Interviewer: The target, a bacterial four helix bundle protein, has a surface where greasy side chains lie among hydroxyls, amides and charges. How does a binder cover the first kind without stranding the others away from water?

The target sequence is: MVRDNVIKNKTFEFAKEIVYLYKVLVSKNEFVLSKQLLRAGTSIGANVRESEHAQSKADFIHKLSISLKEANETDYWLDLLFETNYLTNDEFQNVKDKNIEILRILTSIINTSKINNF

The starting minibinder, 81 residues long, is: MSKKEKWKKIQKLLRKYRDRLLDLLDEGKATTDEAVAVINELAEEIKKDPDLTPEELRKLGEERIKEIEEAAERRARRRRR

Predicted starting complex, target first:
């Protein structure tokens, strides 16, 4: 089971930053890719919260794997928005670094959860 | 102890130390690099040594956490000056 405080809190704080970044993109008249970023970036925490209600270890791993998939998709949208000049370096780097941190923590939790099945 | 019982203890200890390392990260006492590195080290020891005992894992986990806590205390003293 995912710890109640660490990854849950980090992904919720990240979701708030994604909502903020979405608002910035809307203010720059970017209305298409920003919606993709918003969906993927806020879904990370939503799936972390669903993993707390998992019915088995396999279900837990599955829910966190969905979170990881969404974090990887978020990484893609951030890179694309930056490379197309919709984000300043500061806007991009702050959110990018936090997404990478989440990716690393999620990967560690998933990998350690799989070990006892070997 | 049966092989199944040994593996249950090993998994429980791994989760315990993973959770403690994530607590240290949340408290600002570990960097992400430090926490992830130790979590991955513990996982690697389990995978590479099928004869690893729960006590060996506990000893390693406690040693690594102590190192992180000591480093964090040194950083905290420097910041408070």
């Amino acid at each position: 089971m995912v710890r109640d405080n660490v990854i849950k809190n980090k992904t919720f704080e990240f979701a708030k930053e994604i909502v903020y970044l979405y608002k910035v993109l809307v203010s720059k008249n970017e209305f298409v890719l920003s919606k993709q970023l918003l969906r993927a970036g806020t879904s990370i925490g939503a799936n972390v919260r669903e993993s707390e209600h998992a019915q088995s270890k396999a279900d837990f791993i599955h829910k966190l794997s969905i979170s990881l998939k969404e974090a990887n998709e978020t990484d893609y949208w951030l890179d694309l928005l930056f490379e197309t000049n919709y984000l300043t370096n500061d806007e991009f780097q702050n959110v990018k670094d936090k997404n990478i941190e989440i990716l690393r923590i999620l990967t560690s939790i998933i990998n350690t959860s799989k070990i006892n099945n070997f | 102890m049966s092989k199944k019982e040994k593996w249950k203890k090993i998994q429980k200890l791994l989760r315990k130390y993973r959770d403690r390392l994530l607590d240290l990260l949340d408290e600002g006492k570990a960097t992400t690099d430090e926490a992830v590195a130790v979590i991955n080290e513990l996982a690697e020891e389990i995978k590479k040594d099928p004869d690893l005992t729960p006590e060996e894992l506990r000893k390693l986990g406690e040693e690594r956490i102590k190192e992180i806590e000591e480093a964090a205390e040194r950083r905290a003293r420097r910041r408070r000056r």

Designer: Every structure and outcome here is predicted from models of the complex, with nothing measured. On the binder's first helix, Leu14, Leu22 and Leu25 rest against the target, and Arg18 hydrogen bonds to target Thr112 and Ser113. On its second, Asp33 forms a salt bridge with target Arg104. Each variant is compared with the baseline, the best design so far.

Interviewer: Does binding rise with arginine in place of Trp7 and threonine in place of Ala43?

Designer: No, it is predicted to fall. Trp7 lies against target Ile115, while Ala43, on the second helix, grazes target Thr112 and Ile115. The variant has no reliable placement, so either mutation could be responsible.

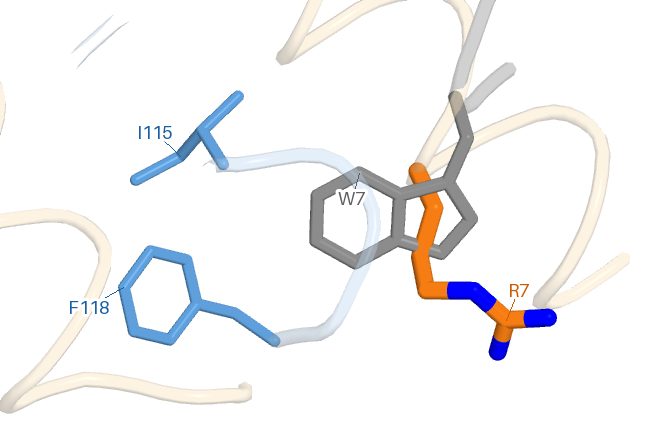
Arginine in place of Trp7 near target Ile115 and Phe118, with the old side chain gray, the new one orange and target residues blue. The close-ups each come from a single predicted structure, whose polar contacts are dashed; a bond that most other predictions lack is treated as absent in the text.

Interviewer: Is arginine in place of Leu25, with leucine in place of Asp26, an upgrade?

Designer: No, a large predicted downgrade, with no trustworthy binding arrangement. Leu25 covers target Lys10 and Ile105, and Asp26 touches target Val6. Putting a charge into the leucine's greasy contact may be costly, though the mutations are not separated.

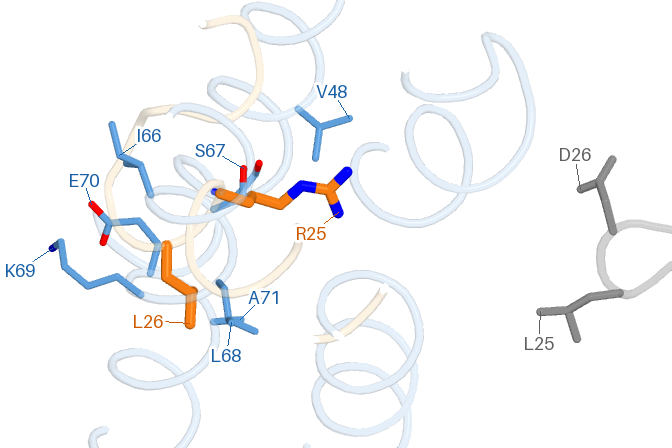
Arginine in place of Leu25 and leucine in place of Asp26, overlaid on the baseline pose, with target Ile44, Val48 and Ile66 through Ala71.

Interviewer: Are arginine in place of Trp7, glutamate in place of Asp26 and lysine in place of Glu45 bad news for binding?

Designer: No, the prediction is good news, and all three enter the baseline. Glu26 keeps target Val6, adds target Asn5 and hydrogen bonds to target Asn9, plausibly through its extra methylene's reach. Arg7 trades target Ile115 for a brush with Phe118, and position 45 makes no lasting contact either way. Elsewhere, binder Leu14, Leu25 and Thr32 gain target Ile115, Val6 and Ile105, respectively. No mutation earns sole credit.

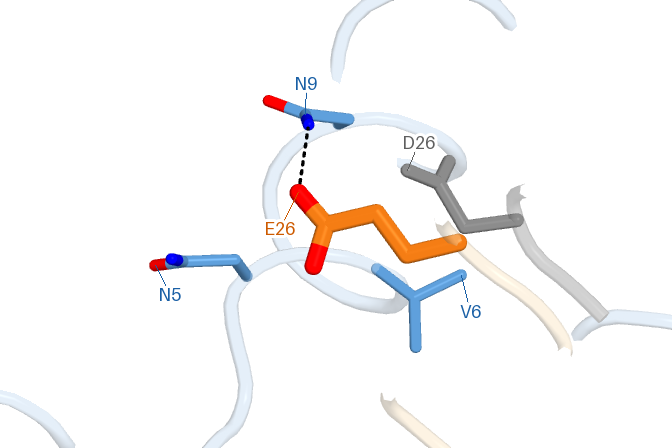
Glutamate in place of Asp26, with target Asn5, Val6 and Asn9.

Interviewer: Would tyrosine in place of Arg7 and aspartate in place of Glu26 make it bind less well than the baseline?

Designer: Yes, less well in the model. Tyr7 settles more fully against target Phe118, but Asp26 keeps only target Val6, losing Asn5 and Asn9. That again suggests length matters at position 26.

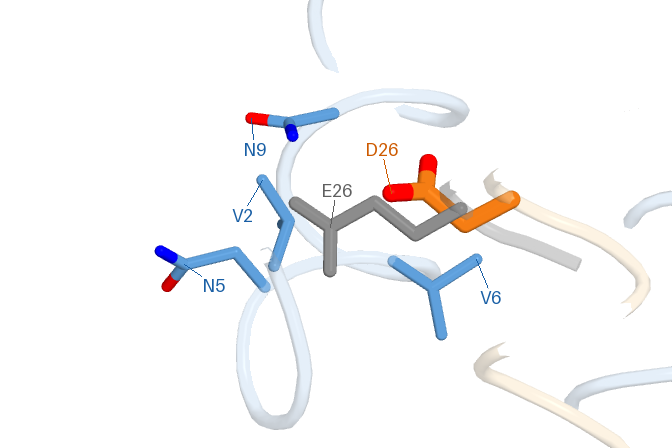
Aspartate in place of Glu26, with target Val2, Asn5, Val6 and Asn9.

Interviewer: Do asparagine in place of Arg15 and tryptophan in place of Val36 weaken or strengthen the association?

Designer: They weaken it sharply in the prediction, leaving no dependable pose. Arg15 sits near the like charge of target Lys57, so removing it looks harmless. Val36, on the second helix, rests on target Arg104, where a bulky indole may not fit.

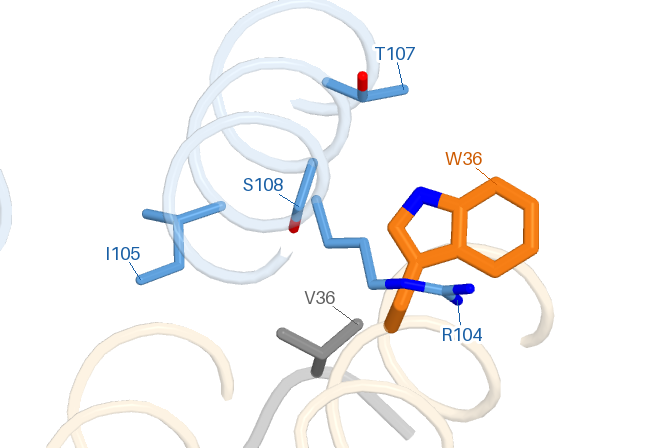
Tryptophan in place of Val36, with target Arg104, Ile105, Thr107 and Ser108.

Interviewer: Does binding rise with leucine in place of Ile10, alanine in place of Ile39 and aspartate in place of Asn40?

Designer: No, computed binding falls steeply, and the docking becomes uncertain. Ile10 has no regular target partner, Ile39 skims target Ser108 and Thr112, and Asn40 hydrogen bonds to that serine. Aspartate lacks asparagine's donor group, and alanine could leave a cavity; either might hurt.

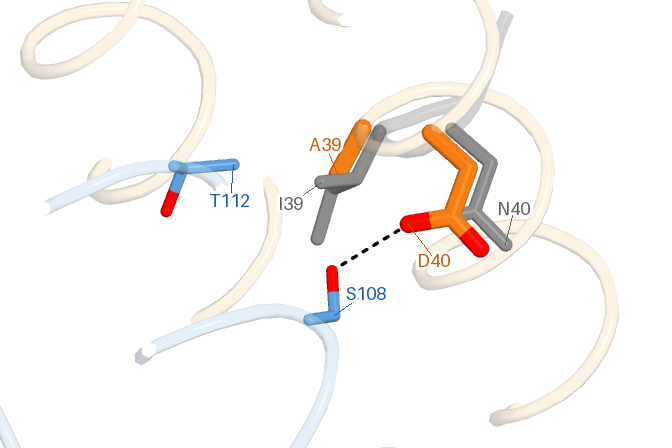
Aspartate in place of Asn40 and alanine in place of Ile39, with target Ser108 and Thr112.

Interviewer: Is lysine in place of Arg15, with arginine in place of Asp19, an upgrade?

Designer: No, more of a predicted sidegrade, so the baseline stays. Lys15 no longer sits close to target Lys57, but Arg19 only grazes target Arg3, which Asp19 lies against, and binder Leu25 loses target Val6. Eased repulsion and lost packing may cancel.

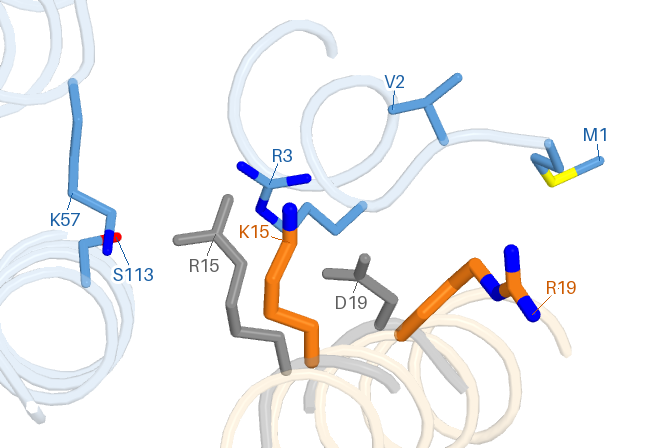
Arginine in place of Asp19 and lysine in place of Arg15, with target Arg3, Lys57 and Ser113.

Interviewer: Are alanine in place of Gln11 and serine in place of Ala37 bad news?

Designer: No, good news for predicted binding, and both carry forward. Ala11 still touches target Ile115 and Asn116 but gives up glutamine's hydrogen bond to the Ile115 backbone. Position 37 goes from no stable contact to lightly touching target Arg104. These contacts don't readily explain the gain.

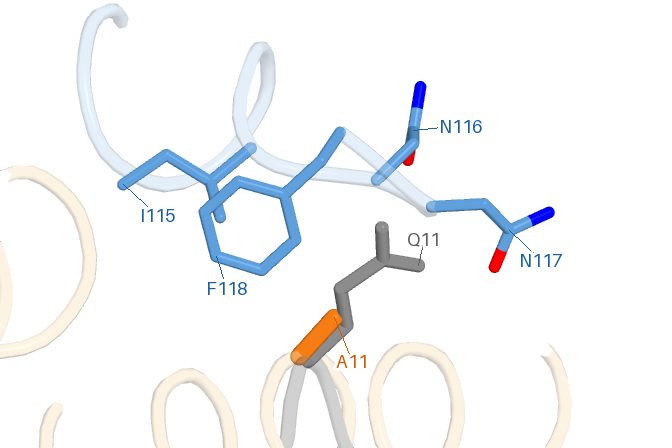
Alanine in place of Gln11, with target Ile115 through Phe118.

Interviewer: Would a variant with asparagine in place of Arg18 and valine in place of Ala43 bind less well?

Designer: Yes, far less well by prediction, with no convincing complex. Asparagine is probably too short for Arg18's hydrogen bonds to target Thr112 and Ser113. Valine also adds bulk where Ala43 just reaches target Ile115.

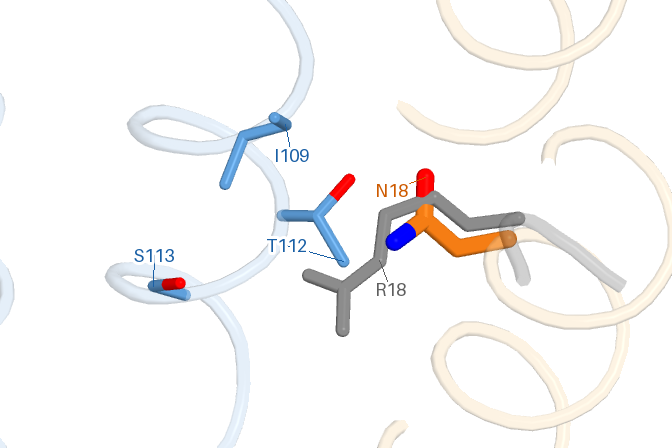
Asparagine in place of Arg18, with target Ile109, Thr112 and Ser113.

Interviewer: Do alanine in place of Leu22, asparagine in place of Asp23 and aspartate in place of Glu26 weaken or strengthen binding?

Designer: They are expected to weaken it greatly, and no clear pose emerges. Leu22 spans target Val6 and Ile109, Asp23 brushes target Arg3, and Glu26 bonds to target Asn9. Aspartate at 26 permits a pose in earlier designs, so I suspect the lost leucine most.

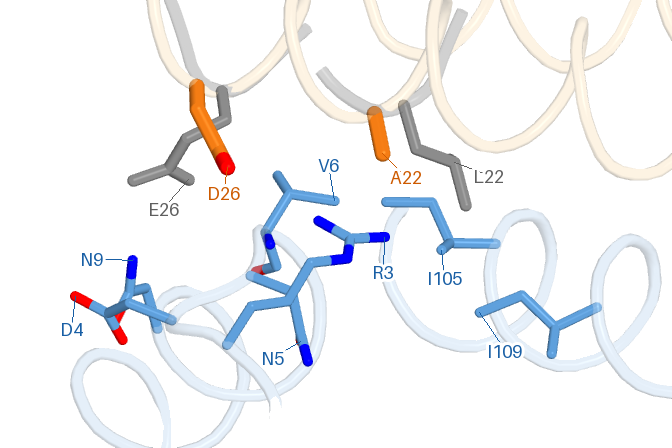
Aspartate in place of Glu26 and alanine in place of Leu22, overlaid on the baseline pose, with target Val6, Asn9 and Ile109.

Interviewer: Does binding rise with isoleucine in place of Leu22, glutamine in place of Ala43 and phenylalanine in place of Ile46?

Designer: No, it falls a long way in the model, which cannot place the binder securely. Isoleucine branches nearer the backbone and may fit target Val6 and Ile109 poorly. Alternatively, glutamine could crowd target Ile115, or phenylalanine could disturb the binder itself, since Ile46 has no persistent target contact.

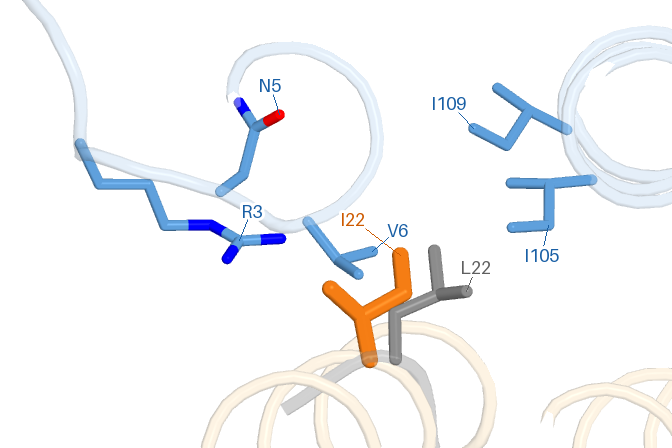
Isoleucine in place of Leu22, overlaid on the baseline pose, with target Val6, Ile105 and Ile109.

Interviewer: Are asparagine in place of Glu26, arginine in place of Ala43 and glutamine in place of Ile46 an upgrade?

Designer: No, a severe computed downgrade, without a settled pose. The side chain reaching target Asn9 shortens, a large charged one arrives beside target Ile115, and position 46 turns polar. Every enlargement of Ala43 so far accompanies a loss, though never as a lone mutation.

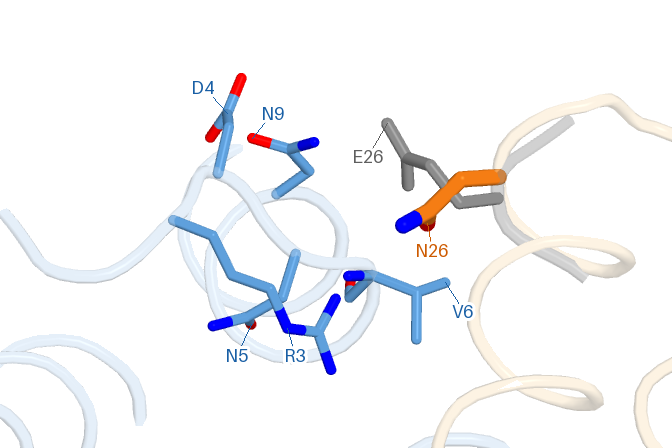
Asparagine in place of Glu26, overlaid on the baseline pose, with target Asn5, Val6 and Asn9.

Interviewer: Are aspartate in place of Arg7 and leucine in place of Asn40 bad news?

Designer: Yes, very bad news for modelled binding, and the placement is unreliable. In this baseline Arg7 lies along target Asn117 and Phe118, which aspartate may not reach. Leucine cannot reproduce Asn40's hydrogen bond to target Ser108. Either loss could matter.

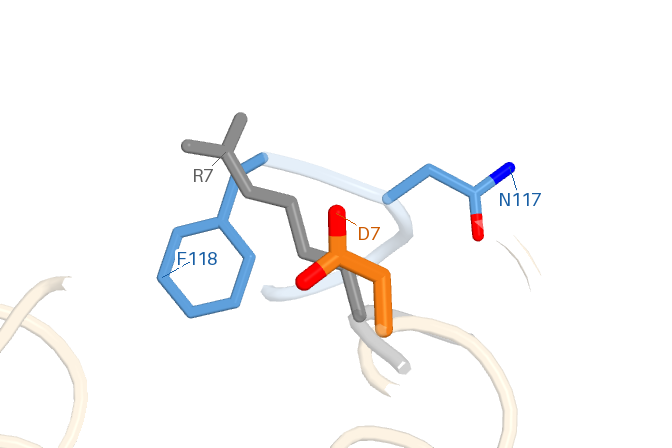
Aspartate in place of Arg7, overlaid on the baseline pose, with target Asn117 and Phe118.

Interviewer: Would glycine in place of Arg18 and isoleucine in place of Val36 make it bind less well?

Designer: Yes, much less well as computed, with no credible docking. Glycine removes the side chain bonding to target Thr112 and Ser113 and tends to loosen helices. Isoleucine may also overfill Val36's space against target Arg104 and Ile105.

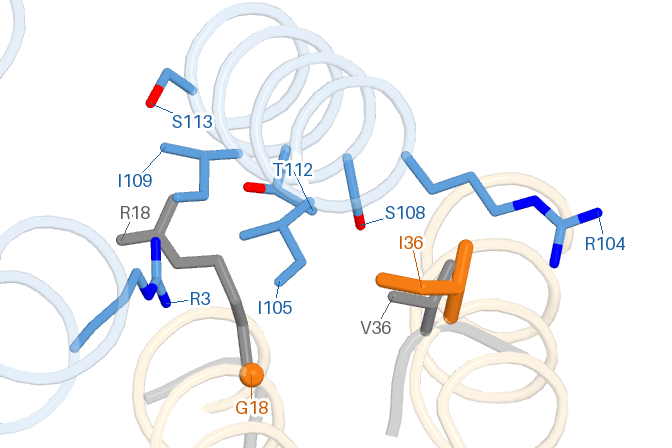
Isoleucine in place of Val36 and glycine in place of Arg18, with target Arg104, Ile105, Thr112 and Ser113.

Interviewer: Do tryptophan in place of Arg7 and leucine in place of Ile39 weaken or strengthen the association?

Designer: They weaken the predicted association greatly, leaving the pose unresolved. Arg7 meets target Asn117 and Phe118, while Ile39 only skims target Ser108 and Thr112. The starting design accommodates Trp7, which casts suspicion on Leu39, but such light contacts don't explain so large a drop.

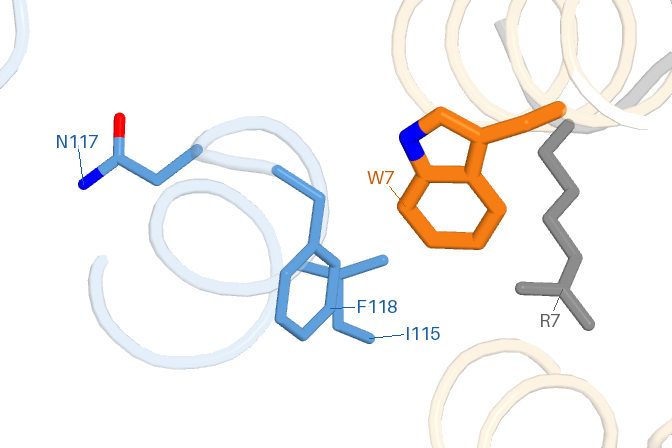
Tryptophan in place of Arg7, with target Ile115, Asn117 and Phe118.

Interviewer: Does binding rise with glutamine in place of both Arg18 and Asn40, and leucine in place of Ile46?

Designer: No, it is predicted to fall heavily, with no firm placement. Ile46 lacks a steady target partner, but Arg18 bonds to target Thr112 and Ser113, and Asn40 to target Ser108. Glutamine can hydrogen bond too, so reach and geometry may matter beyond polarity.

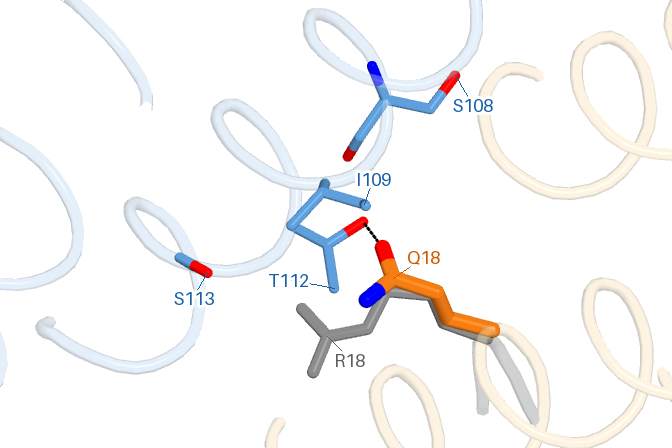
Glutamine in place of Arg18, with target Ser108, Ile109, Thr112 and Ser113.

Interviewer: Is glutamate in place of Lys3, with valine in place of Ile46, an upgrade?

Designer: Yes, a predicted upgrade, and both are kept. Position 3, early in the first helix, has no lasting target contact before or after, while Val46 newly grazes target Ile115. That explains little. Glutamate may stabilize the helix's amino end, but neither mutation is isolated.

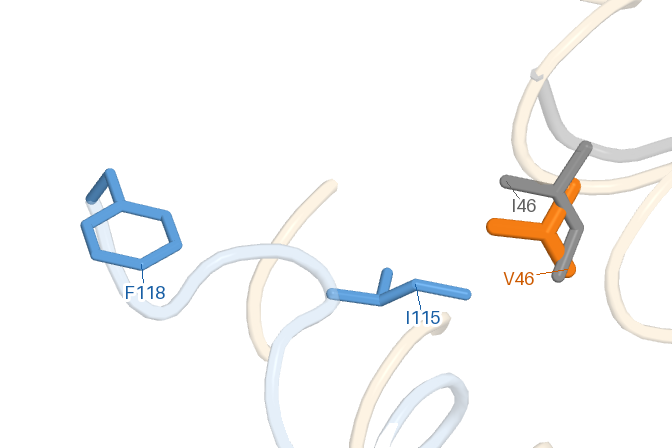
Valine in place of Ile46, with target Ile115 and Phe118.

Interviewer: Which design is best overall?

Designer: This last one, predicted to bind far better than the start, with a confidently modelled interface. It carries Glu3, Arg7, Ala11, Glu26, Ser37, Lys45 and Val46.

Its sequence is: MSEKEKRKKIAKLLRKYRDRLLDLLEEGKATTDEAVSVINELAEKVKKDPDLTPEELRKLGEERIKEIEEAAERRARRRRR

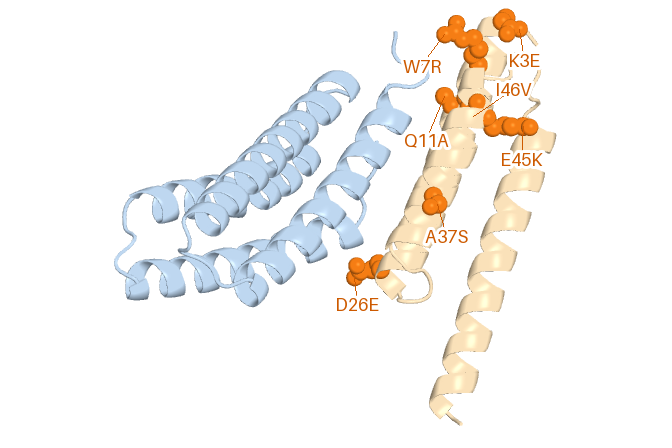
The whole final complex, with the target pale blue, the binder pale orange and side chains that differ from the start as orange spheres.

Interviewer: What does this target want from a binder?

Designer: The predictions favor a leucine stripe on the first helix: Leu14 against target Thr112 and Ile115, Leu22 against target Val6 and Ile109, and Leu25 against target Val6, Lys10 and Ile105. On the second helix, a compact Val36 meets target Arg104 and Ile105.

Around these, they favor polar side chains of suitable reach: Arg18 for target Thr112 and Ser113, Glu26 for target Asn9, and Asn40 for target Ser108. Binder Thr32 and Asp33 pair with target Glu101 and Arg104, though no variant tests them.

They disfavor shortening binder Arg18 or Glu26, replacing Leu22, Leu25, Ile39 or Asn40, and enlarging Val36 or Ala43. Because every variant combines mutations, each warning is an inference.